Scientist: The target is a LAMTOR5-like Ragulator complex protein from Comatulida: MEGELDIQLDKTMNAPGVTGVICTDQQGLCLGVKGESLSQSAGLVTGLAQQAALLSSDGSKVPVVCLEYEKGNILIKSEKGVSMAVRKVKL

The starting design is an antibody Fv: VH: QVQLQESGPGLVKPSETLSVTCTVSGGSISSFSDDWGWIRQPPGKGLEWIGSINSFETTLYNPSLKSRVTISVDTSKNQFSLKLSSVTAADTAVYYCARIGVVPLSENHTRLAYFFDHWGQGTLVTVSS VL: DIQMTQSPSTLSASVGDSVTITCRASQSISTALAWYQQKPGKAPKLLIYKASTLQSGVPSRFSGSGSGTEFTLTISSLQPDDFATYYCQQSSGYTYTFGQGTKLEIK

Modelled complex:
């Protein structure tokens, strides 16, 4: 479990423009973090993902939250009780 | 088991845009663990990587094609697509979609290896007047 | 860009032989190297990743070795099913580059 999660965090960090990634459980506990720290935001990441899921009328689809900034974005996705947030800068 | 199937136009006129779609079954294109790629093979020639897209929609493109290529996803149809603009006869090829696997090269995970572990059957796209 | 050069371009051998195909990278790629088999009219099939790790379902007569810039695929005790074209592929950096291929033909 931990080794597989670490591989996914490192893969996600390895993409161009990615500066940080965090993974959280359903309770907002940080399961792992790489790059520019999002660890103080673990509960917020989980909360945003869960609230976004409540807005979806299609229960079969995984909601994606995008926080768009002038110089980049944060994407938040959930799968199987795990939320992952990725901070990207525009290249 | 993940299955991939390409769907393309067969014939495209020069200067137009080539479009190929890959439908994924037996898995989800939005999964964190998987990246998706496009590879082509001109008749009688070798393999050329075109580009890839990850579950966070970050794309990588072959530098030689980057100005003409767009890869996108449609999660509602579990599909990802390739568009290649301004085509010429040199773009005639069998187009493959594939799943990209990843493993660490070392225990500290600072370097990774990527490989194409599942392939579609390929679709021939011919560029001709 | 990292260039991948395979040798030989064509190789003739008989059933039962052992053969070696070489792939050379223009700069170090550590062990970020995969091998594929392709038969005419078919998609490539992954044989080996991470230079020496056998993909599930691939017979043990296939083996890979190497690190850095020089890599080999060895096929021991060739079977009729092994006559195909073989490609190496590197994944160091943000690009993936294939070798030009080695066609293994029946003698």
């Amino acid at each position: 479990m931990e080794g597989e999660l670490d591989i996914q965090l490192d893969k996600t960090m390895n993409a161009p423009g990615v500066t940080g990634v965090i993974c959280t459980d359903q309770q907002g506990l940080c399961l792992g973090v790489k790059g520019e720290s999002l660890s103080q935001s673990a509960g917020l990441v989980t909360g945003l993902a869960q609230q976004a899921a409540l807005l979806s009328s299609d229960g079969s689809k995984v909601p994606v939250v995008c926080l768009e900034y002038e110089k980049g974005n944060i994407l938040i996705k959930s799968e199987k009780g795990v939320s992952m947030a990725v901070r990207k800068v525009k290249l | 088991q993940v299955q991939l199937q390409e769907s393309g136009p067969g014939l495209v006129k020069p200067s137009e845009t080539l479009s190929v779609t890959c439908t994924v079954s037996g898995g989800s294109i939005s999964s964190f663990s998987d990246d998706w790629g496009w590879i082509r093979q001109p008749p009688g020639k070798g393999l050329e990587w075109i580009g890839s897209i990850n579950s966070f929609e970050t794309t990588l493109y072959n530098p030689s094609l980057k100005s003409r290529v767009t890869i996108s996803v449609d999660t509602s149809k579990n599909q990802f697509s390739l568009k290649l603009s301004s085509v010429t006869a040199a773009d005639t090829a069998v187009y493959y979609c594939a799943r990209i696997g990843v493993v660490p090269l070392s225990e500290n995970h600072t370097r990774l290896a990527y490989f194409f572990d599942h392939w579609g059957q390929g679709t021939l796209v011919t560029v001709s007047s | 860009d990292i260039q991948m050069t395979q040798s030989p371009s064509t190789l003739s051998a008989s059933v039962g032989d052992s053969v070696t195909i070489t792939c050379r990278a223009s700069q170090s790629i550590s062990t970020a190297l995969a091998w594929y088999q392709q038969k005419p009219g078919k998609a490539p099939k992954l044989l080996i990743y991470k230079a020496s790790t056998l993909q599930s379902g691939v017979p043990s007569r296939f083996s890979g070795s190497g690190s850095g810039t020089e890599f080999t695929l060895t096929i021991s005790s060739l079977q009729p099913d092994d006559f195909a074209t073989y490609y190496c592929q590197q994944s160091s950096g943000y690009t993936y580059t294939f070798g030009q291929g080695t066609k293994l033909e029946i003698k």

How does it sit?

Colleague: All the structures and binding outcomes here are computed, and none is measured. Numbering is sequential along each chain, and residues without a VH or VL label belong to the target. CDR-H3 lies against a target helix bearing D6, I7, D10, K11 and N14, while VH D35 of CDR-H1 forms a salt bridge with K11. VH F32 and VH F56 rest on neighboring strands, around K77 and M84. VH T58, VH L60 and VL Y94 meet the loop at A15 and P16. This design is our first reference.

Scientist: Is the VH H109→N design, edited in CDR-H3, a stronger binder than the reference?

Colleague: No, it is predicted to be about equivalent. The histidine lies against D6 and D10 and hydrogen-bonds to D10. Asparagine makes no lasting contact, and the backbone bond from VH S33 to K11 also goes. These contacts apparently contribute little, and the reference stays.

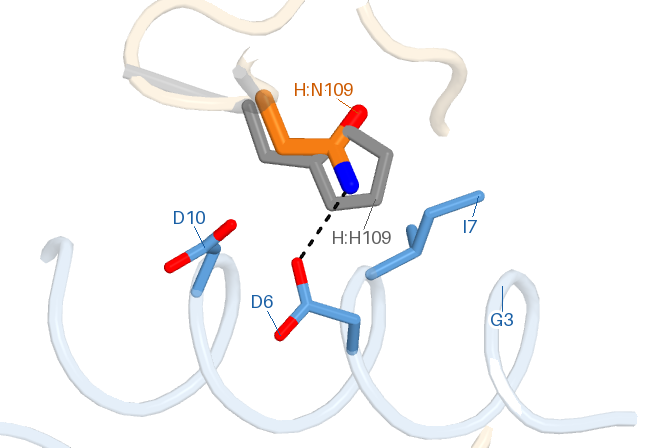
VH H109→N near target D6, I7 and D10, with the old side chain gray, the new one orange and target residues blue. Here and below, any dashes link polar atoms that lie close in one sampled model; the text goes by what most predictions agree on, which may be fewer bonds.

Scientist: Does VH T58→P, in CDR-H2, retain less affinity?

Colleague: Yes, far less is predicted. Threonine touches A15 and hydrogen-bonds to K88, whereas the proline design has no reliable placement on the target. Proline lacks the hydroxyl and constrains the backbone, and either change could unsettle this loop.

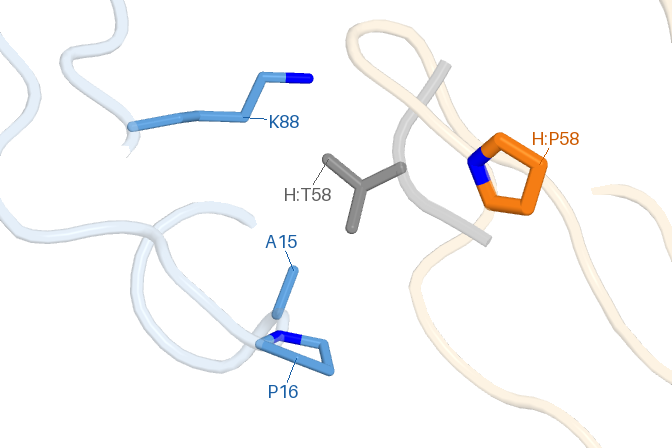
VH T58→P laid onto the earlier design's pose, near target A15, P16 and K88.

Scientist: Do VH S31→T, VH S33→T and VL Y94→E together make a better or a worse binder?

Colleague: A far worse one, by prediction. In CDR-H1, VH T31 touches E79 but lacks the serine's hydrogen bond to it. VH T33 keeps the backbone bond to K11 and adds Q8, and VH F32 gains V82. In CDR-L3, the glutamate loses the tyrosine's packing on N14 and P16 and its bond to the N14 backbone. That loss is a plausible cause, but the edits can't be separated.

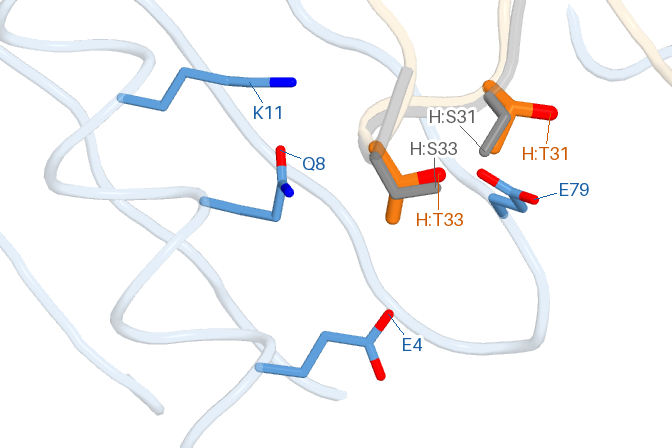
VH S33→T and VH S31→T near target Q8, K11 and E79.

Scientist: What is the net effect of VH S33→T, VH N54→L and VH V102→Q?

Colleague: Essentially none is predicted. VH T33 again reaches Q8, the leucine in CDR-H2 settles against A15, which asparagine only grazes, and the glutamine in CDR-H3 contacts K11 as valine does. Elsewhere, VH F32 shifts a backbone bond from K11 to Q8 and VH H109 gains I7, while VH D35 and VH L112 each lose some packing. Gains and losses may cancel, and the reference stands.

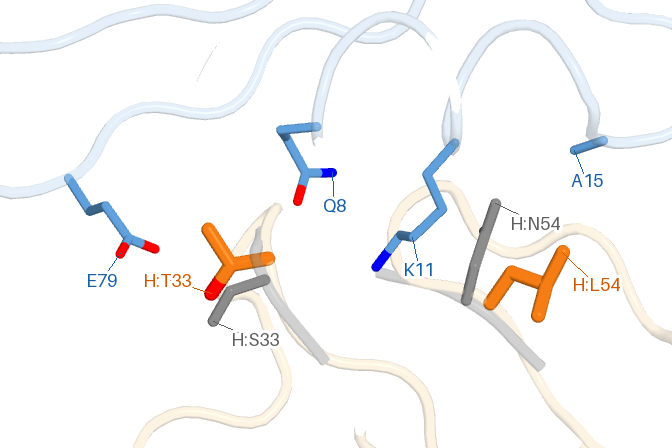
VH S33→T and VH N54→L near target Q8, K11 and A15.

Scientist: Does combining VH I29→W, VH S33→T and VH S55→A damage binding?

Colleague: It doesn't; predicted binding improves, and this becomes the reference. Position 29 in CDR-H1 has no persistent target contact with either side chain. VH T33 adds Q8, and VH A55 in CDR-H2 keeps the bond to K77, which uses its backbone and needs no hydroxyl. Backbone bonds from VH S30 to K77 and from VH F32 to K11 and E79 disappear. The contacts don't explain the gain well, and no single edit can take the credit.

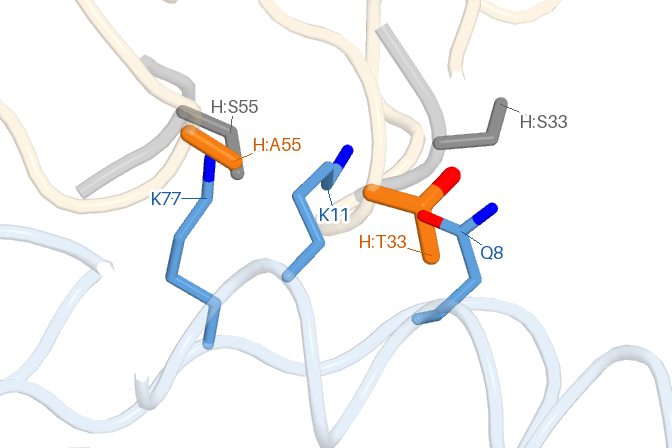
VH S33→T and VH S55→A near target Q8, K11 and K77.

Scientist: Is VH S31→V stronger than this reference?

Colleague: No, it is predicted to be weaker. Serine now only brushes K77, and valine brushes K77 and E79, so the contacts say little. Perhaps a branched, nonpolar side chain is poorly suited to these charged neighbors.

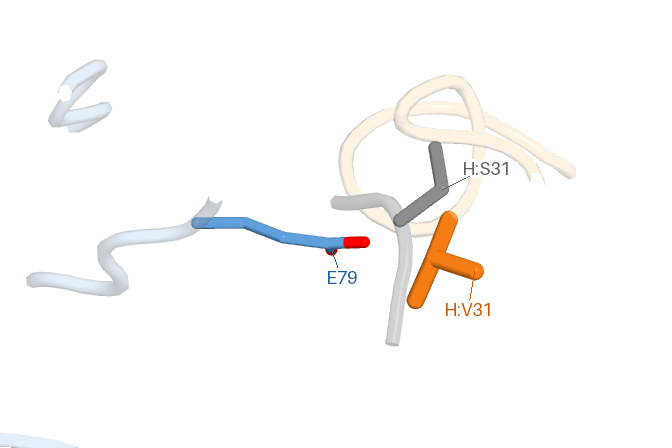
VH S31→V near target E79.

Scientist: Does VH L112→F, in CDR-H3, retain less affinity?

Colleague: No, it is predicted to hold more, and it becomes the reference. Leucine touches only K11, while phenylalanine spans D10, K11 and N14. A broad ring can lie across the carbon portions of polar side chains, which probably accounts for the gain. VH S31 also gains a backbone bond to K77 and VH E57 meets L75, though VH D35 loses its packing on K11.

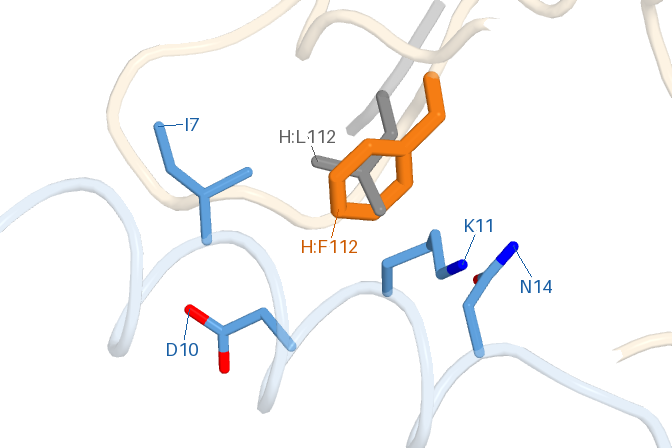
VH L112→F near target D10, K11 and N14.

Scientist: Is the binder better or worse with VH F32→W, VH T33→Y and VL Y94→H?

Colleague: Far worse, the predictions say. VH F32 in CDR-H1 covers K77, S78, E79, V82 and M84, but tryptophan keeps only M84. VH Y33 preserves the Q8 and K11 contacts. VL H94 touches N14 but loses P16 and the bond to the N14 backbone, and VH S31 loses its bonds to K77 and E79. Two bulkier neighbors may displace CDR-H1, although the VL edit could matter too.

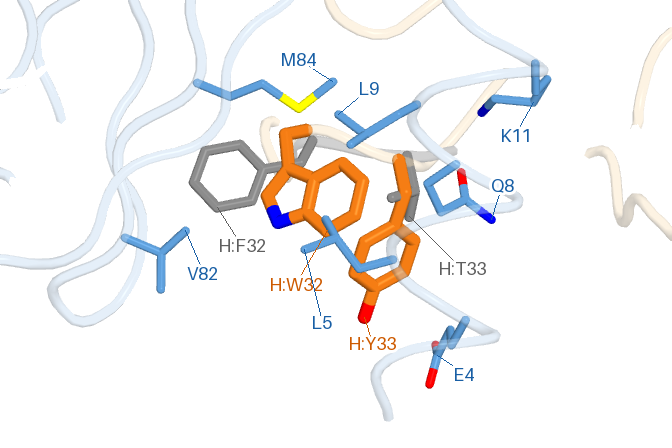
VH F32→W and VH T33→Y near target Q8, K11, V82 and M84.

Scientist: What is the net effect of VH F56→V, in CDR-H2?

Colleague: A large predicted loss. Phenylalanine covers T12, L75, K77, M84 and V86, a largely nonpolar patch. Valine reaches only T12 and V86, although the backbone bond to K88 survives. Being hydrophobic seems insufficient without the size to cover the patch.

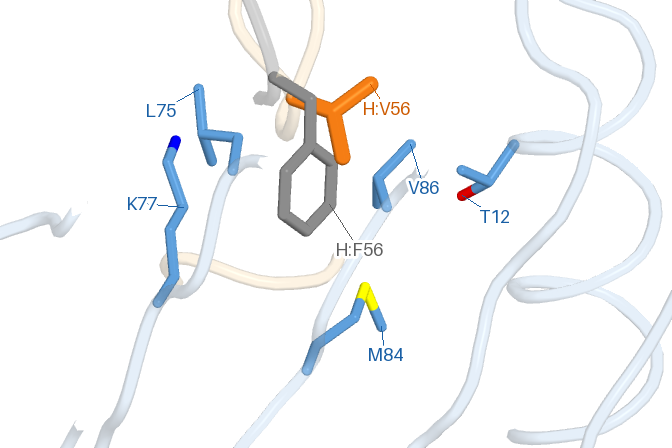
VH F56→V near target T12, L75, K77, M84 and V86.

Scientist: Do VH D35→T, VH F56→V and VH T58→I together damage binding?

Colleague: They do; predicted binding suffers badly, and no dependable pose emerges. The edits remove the charge paired with K11, the ring on the strands, and the threonine against A15 and P16. VH F56→V is already very costly alone, so this says little about the other two.

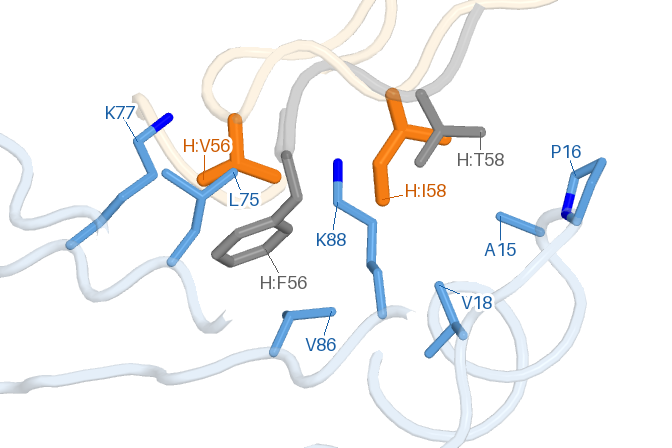
VH F56→V and VH T58→I laid onto the earlier design's pose, near target A15, P16, L75, V86 and K88.

Scientist: Is VH V102→W, in CDR-H3, a stronger binder?

Colleague: Yes, it is predicted to be stronger, and it becomes the reference. Valine touches K11 alone, while tryptophan extends over I7, Q8 and K11. The large ring probably buries more of the helix, including nonpolar I7. Glutamine here, in an earlier combination with no net effect, reaches only K11.

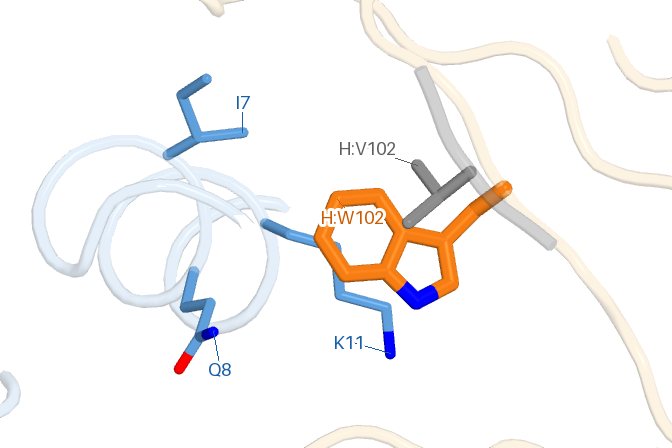
VH V102→W near target I7, Q8 and K11.

Scientist: Does VH F56→W retain less affinity?

Colleague: No, it is expected to retain about the same. Tryptophan keeps K77, M84, V86 and the backbone bond to K88, and trades T12 for L75. Taken with the valine result, this suggests that the patch needs a large side chain and that either ring serves. The reference keeps phenylalanine.

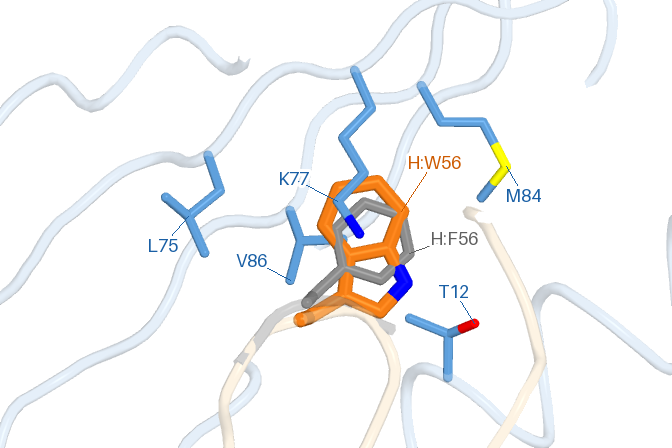
VH F56→W near target T12, L75, K77, M84 and V86.

Scientist: Do VH D34→T, VH A55→S and VH H109→G make it better or worse?

Colleague: Neither; predicted binding stays comparable, so the reference is unchanged. Position 34 in CDR-H1 makes no consistent contact either way, and VH S55 keeps the backbone bond to K77. Glycine gives up the histidine's bonds to D6 and D10 and its packing on I7, scarcely reaching D10. VL Y94 gains A15 but loses its bond to N14. As with asparagine, the histidine looks dispensable.

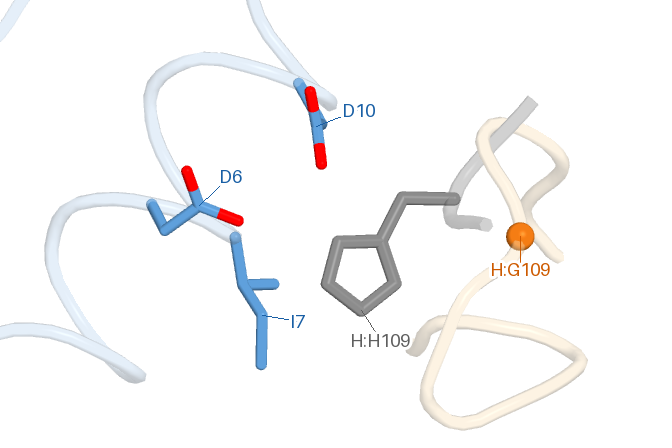
VH H109→G near target D6, I7 and D10.

Scientist: What is the net effect of VH F32→K?

Colleague: A net loss in predicted binding. Lysine holds none of the ring's contacts with K77, S78, E79, V82 and M84, and forms no salt bridge with E79. The backbone bond from framework residue VH T75 to K61 also goes. A flexible, charged side chain seems a poor substitute for a flat nonpolar one here.

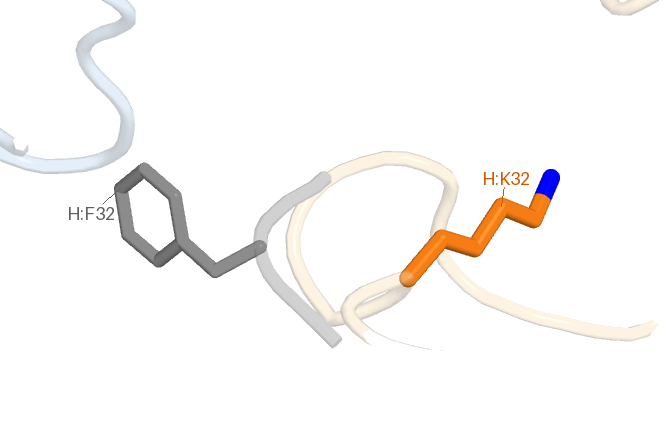
VH F32→K with the old binder laid onto the new pose, and no target residue close enough to be drawn.

Scientist: Does VH D35→G damage binding?

Colleague: It does; predicted binding falls sharply. Aspartate makes the salt bridge with K11, and with glycine the binder has no convincing placement. As this edit comes alone, it suggests that the charge pair is an anchor, though glycine may also loosen CDR-H1.

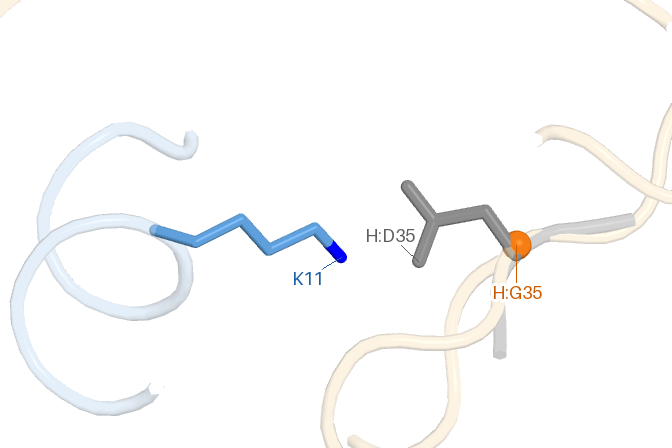
VH D35→G laid onto the earlier design's pose, near target K11.

Scientist: Is the design with VH T58→D, VH N108→R and VH F112→W stronger?

Colleague: No, it is predicted to be weaker. VH D58 keeps A15, loses P16 and turns the hydrogen bond with K88 into a salt bridge. In CDR-H3, arginine only grazes D10, as asparagine does. VH W112 adds I7 to D10, K11 and N14, but VH W102 loses I7, so the two rings may compete for room. The cause isn't isolated, but a new salt bridge clearly doesn't guarantee a gain.

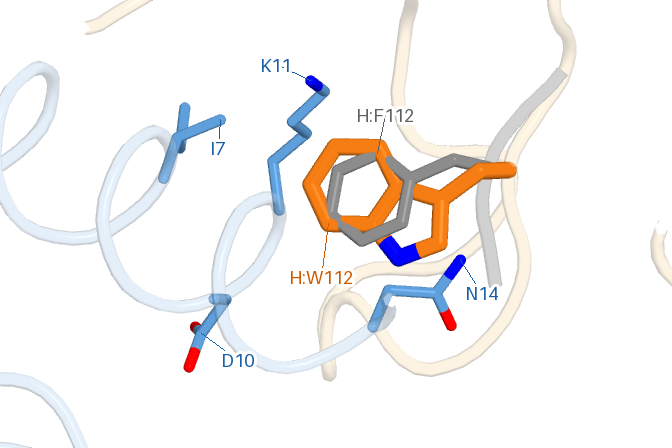
VH F112→W near target I7, D10, K11 and N14.

Scientist: Does combining VH F32→Y, VH F112→Y and VH Y114→K retain less affinity?

Colleague: Yes, far less is predicted, with no trustworthy pose. The reference has phenylalanines on the strands and the helix, and VH Y114 in CDR-H3 hydrogen-bonds to N14. The added hydroxyls may be awkward to bury, or the lysine may be repelled by K11, but these possibilities can't be told apart.

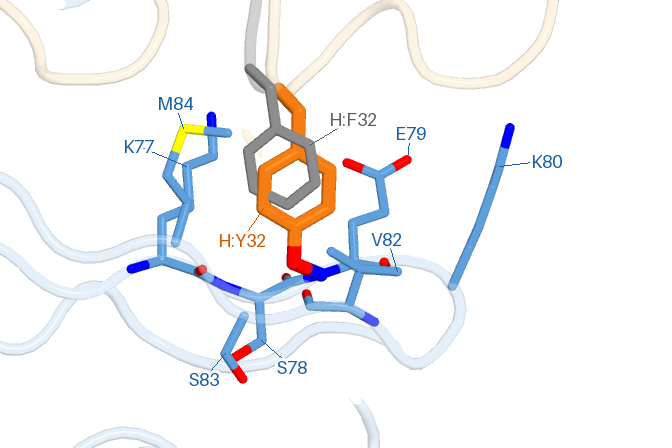
VH F32→Y near target K77, S78, E79, V82 and M84.

Scientist: Which design is best overall?

Colleague: The one carrying VH I29→W, VH S33→T, VH S55→A, VH V102→W and VH L112→F. It is predicted to bind far better than the start, with a confidently modelled interface. Its sequence is: VH: QVQLQESGPGLVKPSETLSVTCTVSGGSWSSFTDDWGWIRQPPGKGLEWIGSINAFETTLYNPSLKSRVTISVDTSKNQFSLKLSSVTAADTAVYYCARIGWVPLSENHTRFAYFFDHWGQGTLVTVSS VL: DIQMTQSPSTLSASVGDSVTITCRASQSISTALAWYQQKPGKAPKLLIYKASTLQSGVPSRFSGSGSGTEFTLTISSLQPDDFATYYCQQSSGYTYTFGQGTKLEIK

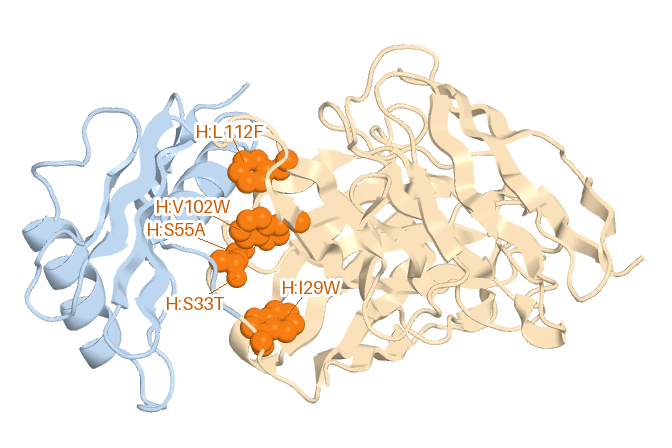
The final complex, with the target pale blue, the binder pale orange and side chains that differ from the start as orange spheres.

Scientist: So what does this target want from a binder?

Colleague: The predictions favor aromatic rings on both the helix and the strands, with an acidic partner for K11. On the helix, that means VH W102 over I7, Q8 and K11, VH F112 over D10, K11 and N14, and VH D35 for the salt bridge. On the strands, they favor phenylalanine at VH 32, against K77 to E79, V82 and M84, and phenylalanine or tryptophan at VH 56, over M84 and V86.

Around these, they favor keeping VH S31, VH T58 beside K88, and VH Y114 and VL Y94 at N14, though the tyrosines are changed only in combinations. VH 109 appears tolerant despite its hydrogen bonds. The substitutions to avoid, by these predictions, are valine at VH 31 or VH 56, lysine at VH 32, glycine at VH 35 and proline at VH 58.